The starting design was a 79-residue minibinder with three helices, and it had no reliably predicted position on its target, a nucleotidyltransferase domain-containing protein from a Candidatus Bathyarchaeota archaeon. All structures and outcomes described here were computed, and none was measured.

Target sequence: MLSEIYIEREVKRYLKSLPVRIDFAILFGSTVYGERLRDSDIDLIVVSDDFEGMPFEKRMLILQKYWRHNVPLEAFGFTCREFEVLKYKSIVIQEAMEKGKRILVKKPKQV

Starting binder sequence: GRPTDAEAIELYDRMLGPIRAGFATASPGRSLDERLGIWSGLRRRYMRELEDEVRARIPDLPEAVDTVARARQAVLRRL

In silico complex, binder last:
């Protein structure tokens, strides 16, 4: 059984490994709600303007391709504009916003 | 018995196909929020059933989870 702190750290590593620039992500579902069941998926919303022009199915497959842990991942990818629209239309996004945890992926600023 | 890694990869790949086919059938003309729901529903149905079948063949739950995860990654890296 994975702790929430360990899961959040691994999610941040994963987000940094993606071939798209992350604007932000939201970790939600049982991992955040304190219901850490052994078989629970990690549920993740990934927001990146680099998804522009990419078909929905391909975004989902790319997000799975870069996940390298044994815990199952359910991840969805949207642009910032799409996310702003989905806030008012999608029960999944509304749950993530209400109960989820925002993950900030900071890029190195050592210039 | 217990499936080999190759058999688990085949099982996972065969279940991914119906998810993609069902999505291709149901998603044309749908808004983005509808597509999210369609994909999530199809994935929940087929992947849970597949994972349960693999776990039934491998009595050690951590090993079953690892087998499914390795098969998933092997299949998805080919896409």
């Amino acid at each position: 059984m994975l702790s929430e702190i360990y899961i959040e750290r691994e999610v941040k590593r994963y987000l940094k490994s993606l071939p798209v620039r992350i604007d932000f992500a939201i970790l939600f579902g049982s991992t955040v709600y304190g219901e850490r069941l052994r078989d629970s998926d990690i549920d993740l919303i990934v927001v990146s303007d680099d998804f522009e022009g990419m078909p929905f199915e391909k975004r989902m497959l790319i997000l799975q391709k870069y996940w390298r842990h044994n815990v199952p991942l359910e991840a969805f990818g949207f642009t910032c504009r799409e996310f702003e629209v989905l806030k008012y239309k999608s029960i999944v996004i509304q749950e993530a916003m209400e109960k989820g945890k925002r993950i900030l992926v900071k890029k190195p600023k050592q210039v | 018995g217990r499936p080999t890694d190759a058999e688990a990869i085949e099982l996972y790949d065969r279940m991914l196909g119906p998810i993609r086919a069902g999505f291709a059938t149901a998603s044309p003309g749908r808004s983005l929020d509808e597509r999210l729901g369609i994909w999530s529903g199809l994935r929940r149905r087929y992947m849970r059933e597949l994972e349960d079948e693999v776990r039934a063949r491998i009595p050690d739950l951590p090993e079953a989870v690892d087998t499914v995860a390795r098969a998933r990654q092997a299949v998805l890296r080919r896409l």

Each variant was compared with the parent sequence, meaning the best design up to that point.

With p.Arg43Ile/p.Arg77Tyr, the binder was predicted to form its complex with the target less readily. The changes replaced two positively charged side chains, one in helix 2 with a branched hydrocarbon and one in helix 3 with an aromatic ring. Neither design could be placed on the target with confidence, so contacts could not explain the decline, and neither change could be blamed alone. The starting design remained the parent sequence.

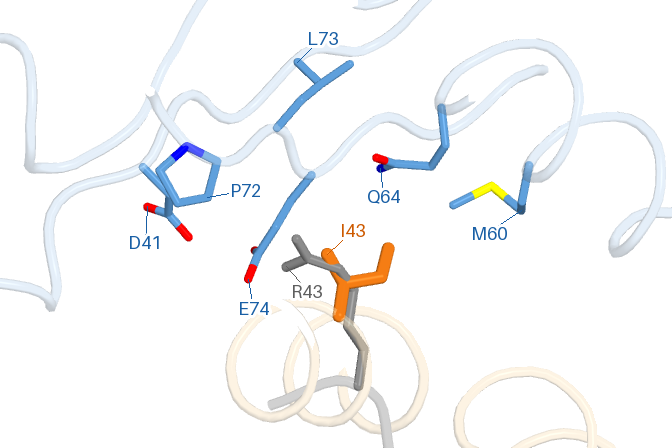
Close-up of p.Arg43Ile, with the old side chain in gray, the new one in orange, and target residues including Asp41, Gln64, Leu73 and Glu74 in blue. Only one of the repeated predictions is pictured each time, with dashes for its possible hydrogen bonds; the description keeps to bonds found in a majority of the models.

The change p.Phe23Val probably impaired binding. In helix 1, it exchanged a broad aromatic ring for a small side chain that branches at the beta carbon and is less suited to a helix. Either lost packing surface or a less stable helix could have mattered, but the binding geometry was again too uncertain to say. Phe23 was kept.

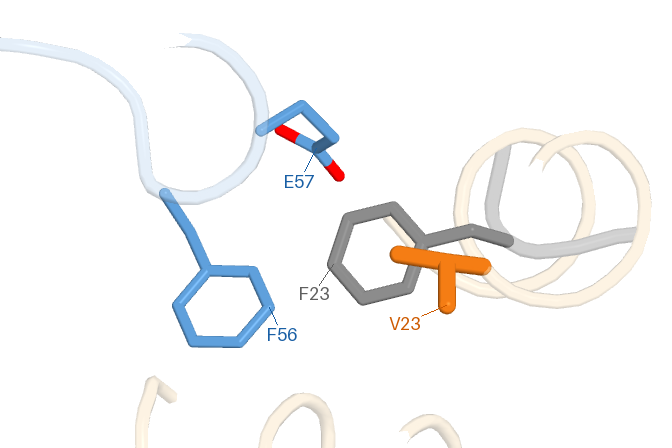
Close-up of p.Phe23Val with target Phe56 and Glu57.

The p.Leu36Met/p.Pro62Arg variant was predicted to be a far better binder than the parent sequence. The complex now had a well-defined arrangement, in which Met36 of binder helix 2 lay against a hydrophobic patch formed by target Phe56, Phe76, Phe78, Leu86 and Val92. Methionine is unbranched and more flexible than leucine, and its sulfur interacts well with aromatic rings, which may have suited this surface.

Binder Arg62, in helix 3, made no lasting contact with the target. It could still have helped indirectly, since proline restricts the backbone and lacks the amide hydrogen used in helical hydrogen bonds. The two contributions could not be separated, and both changes were carried forward in the new parent sequence.

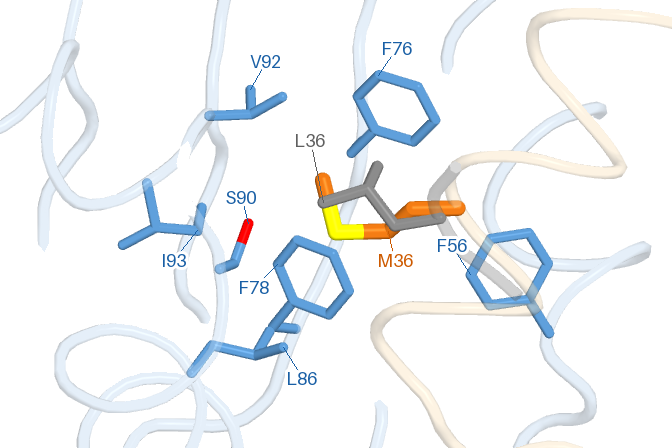
Close-up of p.Leu36Met with target residues including Phe56, Phe76, Phe78, Leu86 and Val92.

Checked in silico, p.Arg35Tyr looked like a large downgrade. In the parent sequence, Arg35 of helix 2 rested against target Phe56, part of the patch occupied by binder Met36. Tyrosine might seem a natural partner for phenylalanine, yet the variant no longer had a dependable placement on the target. A rigid, wide ring may have been hard to accommodate where the slender arginine chain had fitted. The change was dropped.

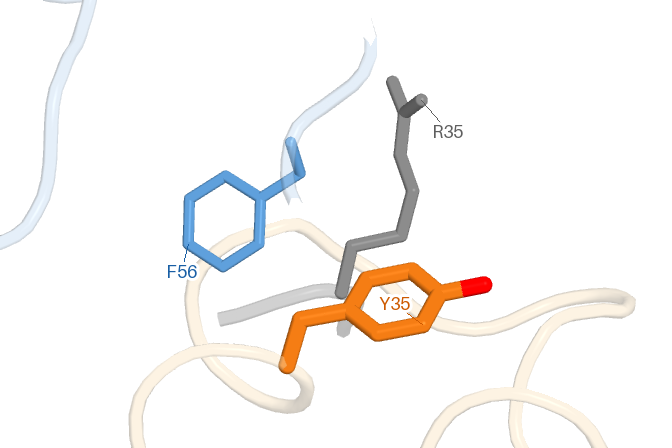
Close-up of p.Arg35Tyr with target Phe56.

The predicted affinity of the p.Arg35Leu/p.Glu63Asp variant stayed about level with that of the parent sequence. Binder Leu35 preserved the packing against target Phe56, and binder Arg38 gained a contact with target Leu61. This suggested that position 35 did not need a positive charge, and that the trouble with tyrosine had been its size or shape. In binder helix 3, position 63 stayed acidic and did not consistently reach the target in either form. Neither change was retained.

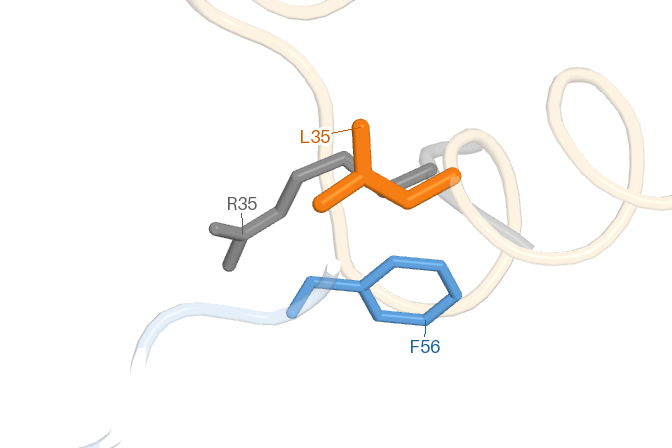
Close-up of p.Arg35Leu with target Phe56.

After p.Arg72Met, modelled binding of the target deteriorated. Arg72, in binder helix 3, had donated hydrogen bonds to the backbone of target Trp67 and His69, both in a loop. Methionine is also long and flexible but cannot donate such bonds, and it only grazed target Gln64. Binder Arg20 also lost its packing against target Leu61, binder Arg43 its salt bridge to target Glu74, and binder Asp66 its hydrogen bond to target Asn70. Such scattered losses suggested that Arg72 helped position the whole binder, and it was kept.

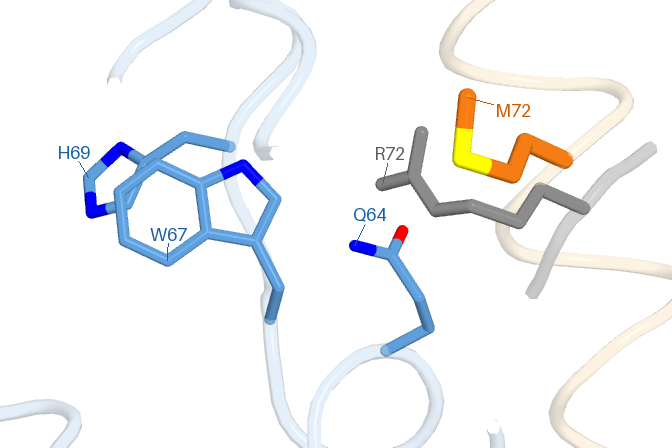
Close-up of p.Arg72Met with target Gln64, Trp67 and His69.

When the binder carried p.Val65Arg, the complex was expected to form far more readily. Val65, in helix 3, had contacted only Asn70 of the target. Arginine kept that contact, extended to target Pro72 and formed a hydrogen bond to the backbone of target Asp39. Nearby, binder Asp66 gained packing against target Asn70 and binder Arg72 against target Gln64, although the salt bridge between binder Arg43 and target Asp41 was lost.

Loops often leave backbone carbonyls exposed, and the benefit plausibly came from a donor long enough to reach one. Arginine also favors a helix more than valine does. This variant became the parent sequence.

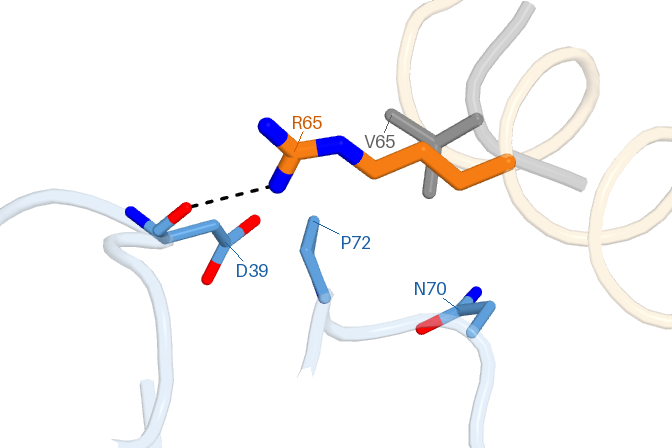
Close-up of p.Val65Arg with target Asp39, Asn70 and Pro72.

The change p.Arg77Asp probably made little difference to binding. Reversing a charge near target Lys65 could in principle turn repulsion into attraction, but this helix 3 position only brushed the lysine with either side chain. Charges at the rim of an interface are often screened by water, which may explain the indifference. Binder Arg72 lost its hydrogen bond to the backbone of target Gln64 without an evident net cost. The parent sequence was unchanged.

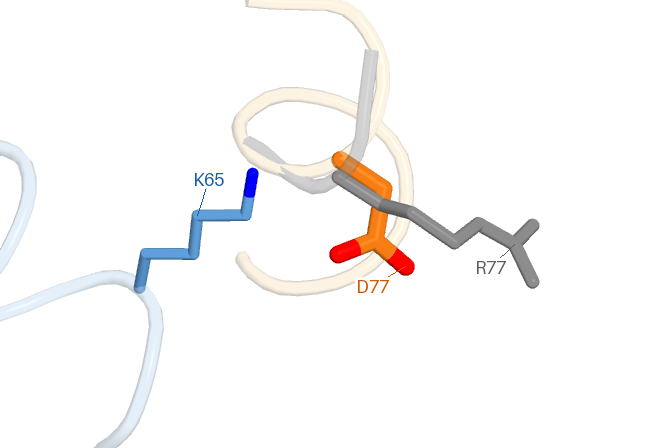
Close-up of p.Arg77Asp with target Lys65.

Toward this target, the p.Met36Ile/p.Arg43Pro variant was predicted to be a far worse binder than the parent sequence. Binder Met36 had covered the hydrophobic patch, while binder Arg43 had made a salt bridge with target Glu74 and a hydrogen bond to the backbone of target Leu73. With both replaced, no trustworthy arrangement of the complex remained. The shorter, branched isoleucine may have fitted the patch poorly, and proline may have distorted helix 2 as well as removing the polar contacts. Either or both could have been responsible, and both were discarded.

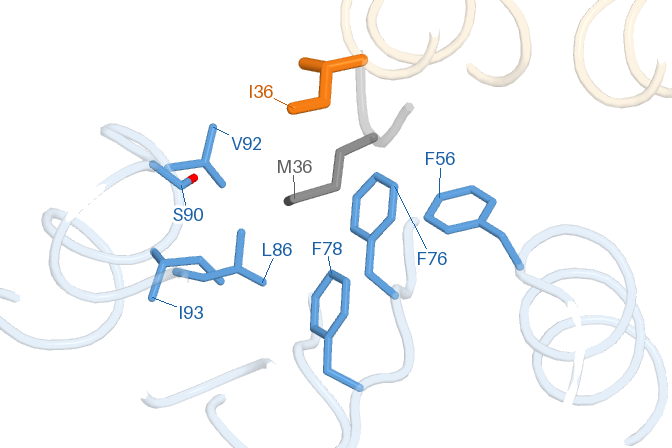
Close-up of p.Met36Ile, laid onto the earlier design's pose, with target residues including Phe56, Phe76, Phe78, Leu86 and Val92.

In the computed comparison, p.Leu16Val looked like a major downgrade. Leu16, in binder helix 1, had made only glancing contact with target Leu61, and valine made no steady contact at all. Binder Arg20 also stopped packing against target Glu57. These modest losses did not fully explain so large an effect. Leucine may have supported the binder's own fold in a way that the shorter valine could not. Leu16 stayed.

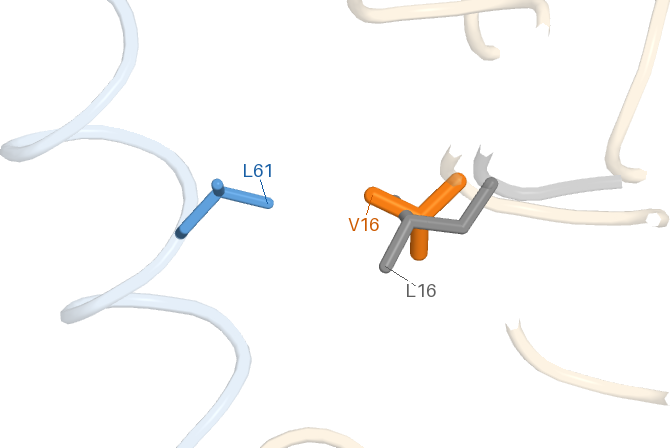
Close-up of p.Leu16Val with target Leu61.

For p.Leu79Val, the expected affinity was roughly level with that of the parent sequence. At the binder's C-terminus, leucine had lightly touched target Leu61 and Lys65, whereas valine settled against Leu61. The same substitution that had been costly within helix 1 was thus tolerated in a terminal loop, perhaps because a chain end can adjust more freely. It was not carried forward.

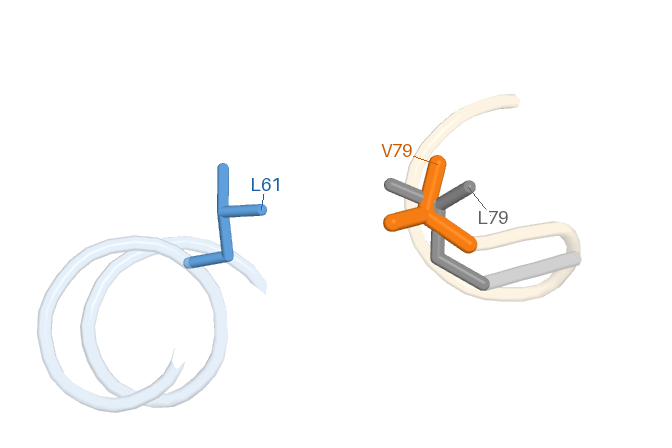
Close-up of p.Leu79Val with target Leu61.

Predicted binding after p.Arg35Gln/p.Arg77Asp remained comparable. Binder Gln35 still leaned on target Phe56, consistent with that position accepting several non-aromatic side chains, and binder Asp77 again only skimmed target Lys65. Elsewhere, binder Arg43 gained a salt bridge to target Asp41 and lost its hydrogen bond to the backbone of target Leu73, while binder Leu32 lost its packing against target Phe56. These shifts were apparently minor or offset one another, and neither change was adopted.

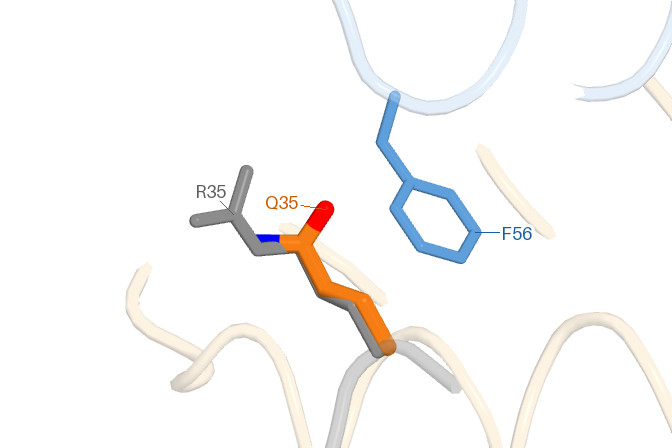
Close-up of p.Arg35Gln with target Phe56.

With p.Asp66Asn, the complex was predicted to form about as readily as before. At this helix 3 position, both side chains hydrogen-bonded to target Asn70 and packed against it. Asparagine has nearly the shape of aspartate without its charge, and a neutral amide partner can pair with either, so the charge appeared dispensable. The parent sequence kept Asp66.

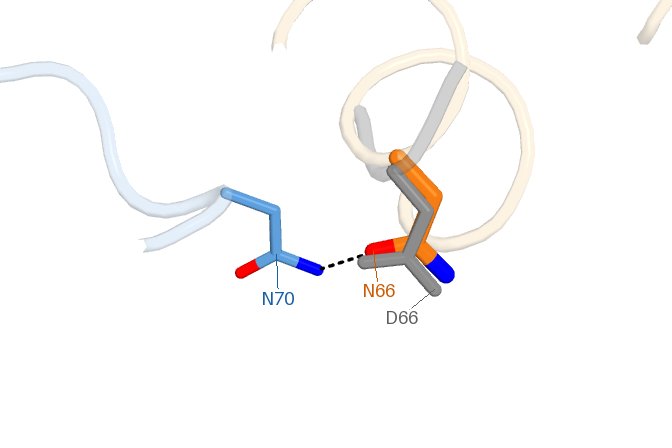
Close-up of p.Asp66Asn with target Asn70.

Together, p.Arg43Met/p.Leu79Phe probably left binding much as it was. Binder position 43 gave up its polar contacts with target Leu73 and Glu74, and the methionine lay against target Gln64 instead. The neighboring binder Arg44 formed a salt bridge with Glu74, while binder Phe79 packed against target Leu61. Arg43 therefore seemed replaceable in this setting, possibly because another arginine took over its acidic partner, though the new packing could also have compensated. Neither change was kept.

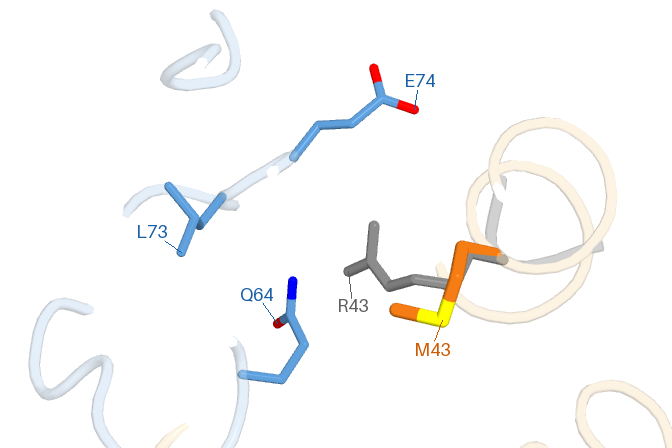
Close-up of p.Arg43Met with target Gln64, Leu73 and Glu74.

The p.Asp66Thr variant was modelled as about as good a binder as the parent sequence. Threonine maintained the hydrogen bond to target Asn70, although it lacked aspartate's packing against that residue. Taken with the asparagine result, this suggested that a small hydrogen-bonding side chain was sufficient at binder position 66. Aspartate again remained in place.

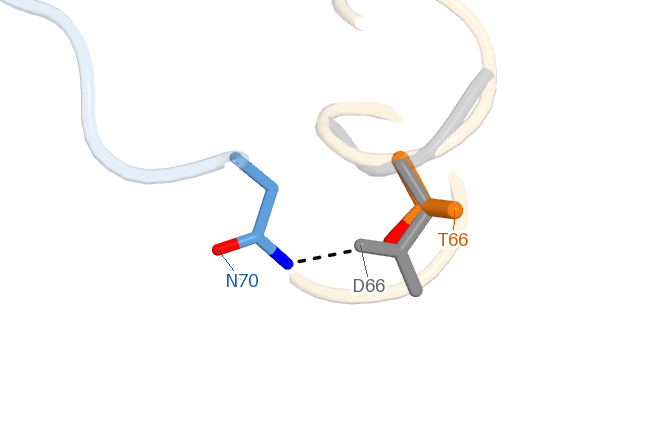
Close-up of p.Asp66Thr with target Asn70.

Assessed in silico, p.Arg72Gln looked like a severe downgrade. In this parent sequence, Arg72 hydrogen-bonded to the backbone of target Gln64, Trp67 and His69 and packed against Gln64 and Trp67. Glutamine offered only a hydrogen bond to target Gln64. Binder Gln73 picked up a bond to the backbone of target Trp67, but binder Arg43 lost its salt bridge to target Glu74. Since both a nonpolar and a neutral polar replacement had fallen short, the site probably depended on arginine's reach and its broad, charged group of donors. The change was rejected.

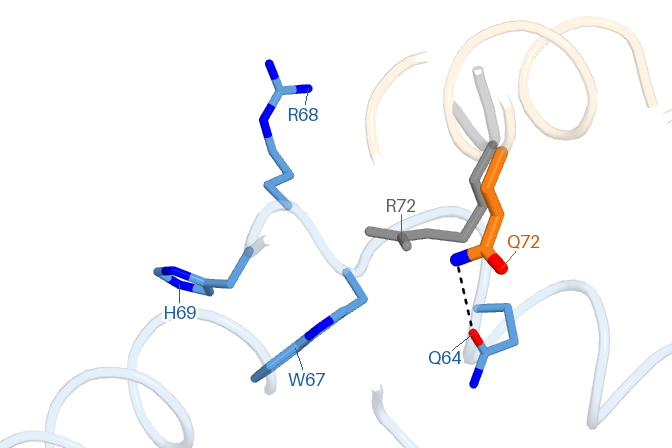
Close-up of p.Arg72Gln with target Gln64, Trp67, Arg68 and His69.

The best design overall carried p.Leu36Met/p.Pro62Arg/p.Val65Arg. It was predicted to bind far better than the starting design, and its interface was modelled with confidence.

Final binder sequence: GRPTDAEAIELYDRMLGPIRAGFATASPGRSLDERMGIWSGLRRRYMRELEDEVRARIPDLREARDTVARARQAVLRRL

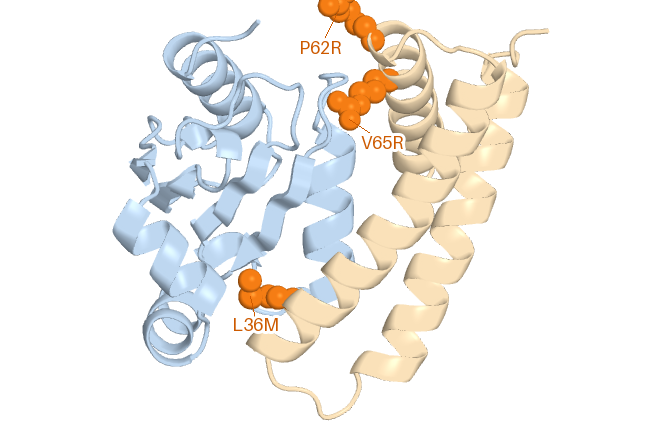
The whole final complex, with the target in pale blue, the binder in pale orange and the side chains that differ from the start as orange spheres.

The predictions favored a binder that engaged two kinds of surface on this target. One was the hydrophobic patch around target Phe56, Phe76 and Phe78, covered by a flexible methionine at binder position 36, with binder Phe23, Leu32 and Trp39 alongside. The benefit of Met36 was seen only together with the replacement of Pro62 by arginine. The other was the polar backbone at target Asp39 and from Gln64 to His69, where arginines at binder positions 65 and 72 had the clearest support from single changes.

Around these contacts, the favored design paired binder Arg20 with target Glu57 and binder Arg43 with target Glu74, a role that binder Arg44 appeared able to take over. On the binder, a small polar residue sufficed at position 66, position 35 accepted arginine, leucine or glutamine, and positions 63, 77 and 79 tolerated changes, although tyrosine at 77 appeared only in a poorer variant. The predictions argued against tyrosine at 35, against shrinking Leu16 or Phe23 to valine, against replacing Arg72, and against combining isoleucine at 36 with proline at 43.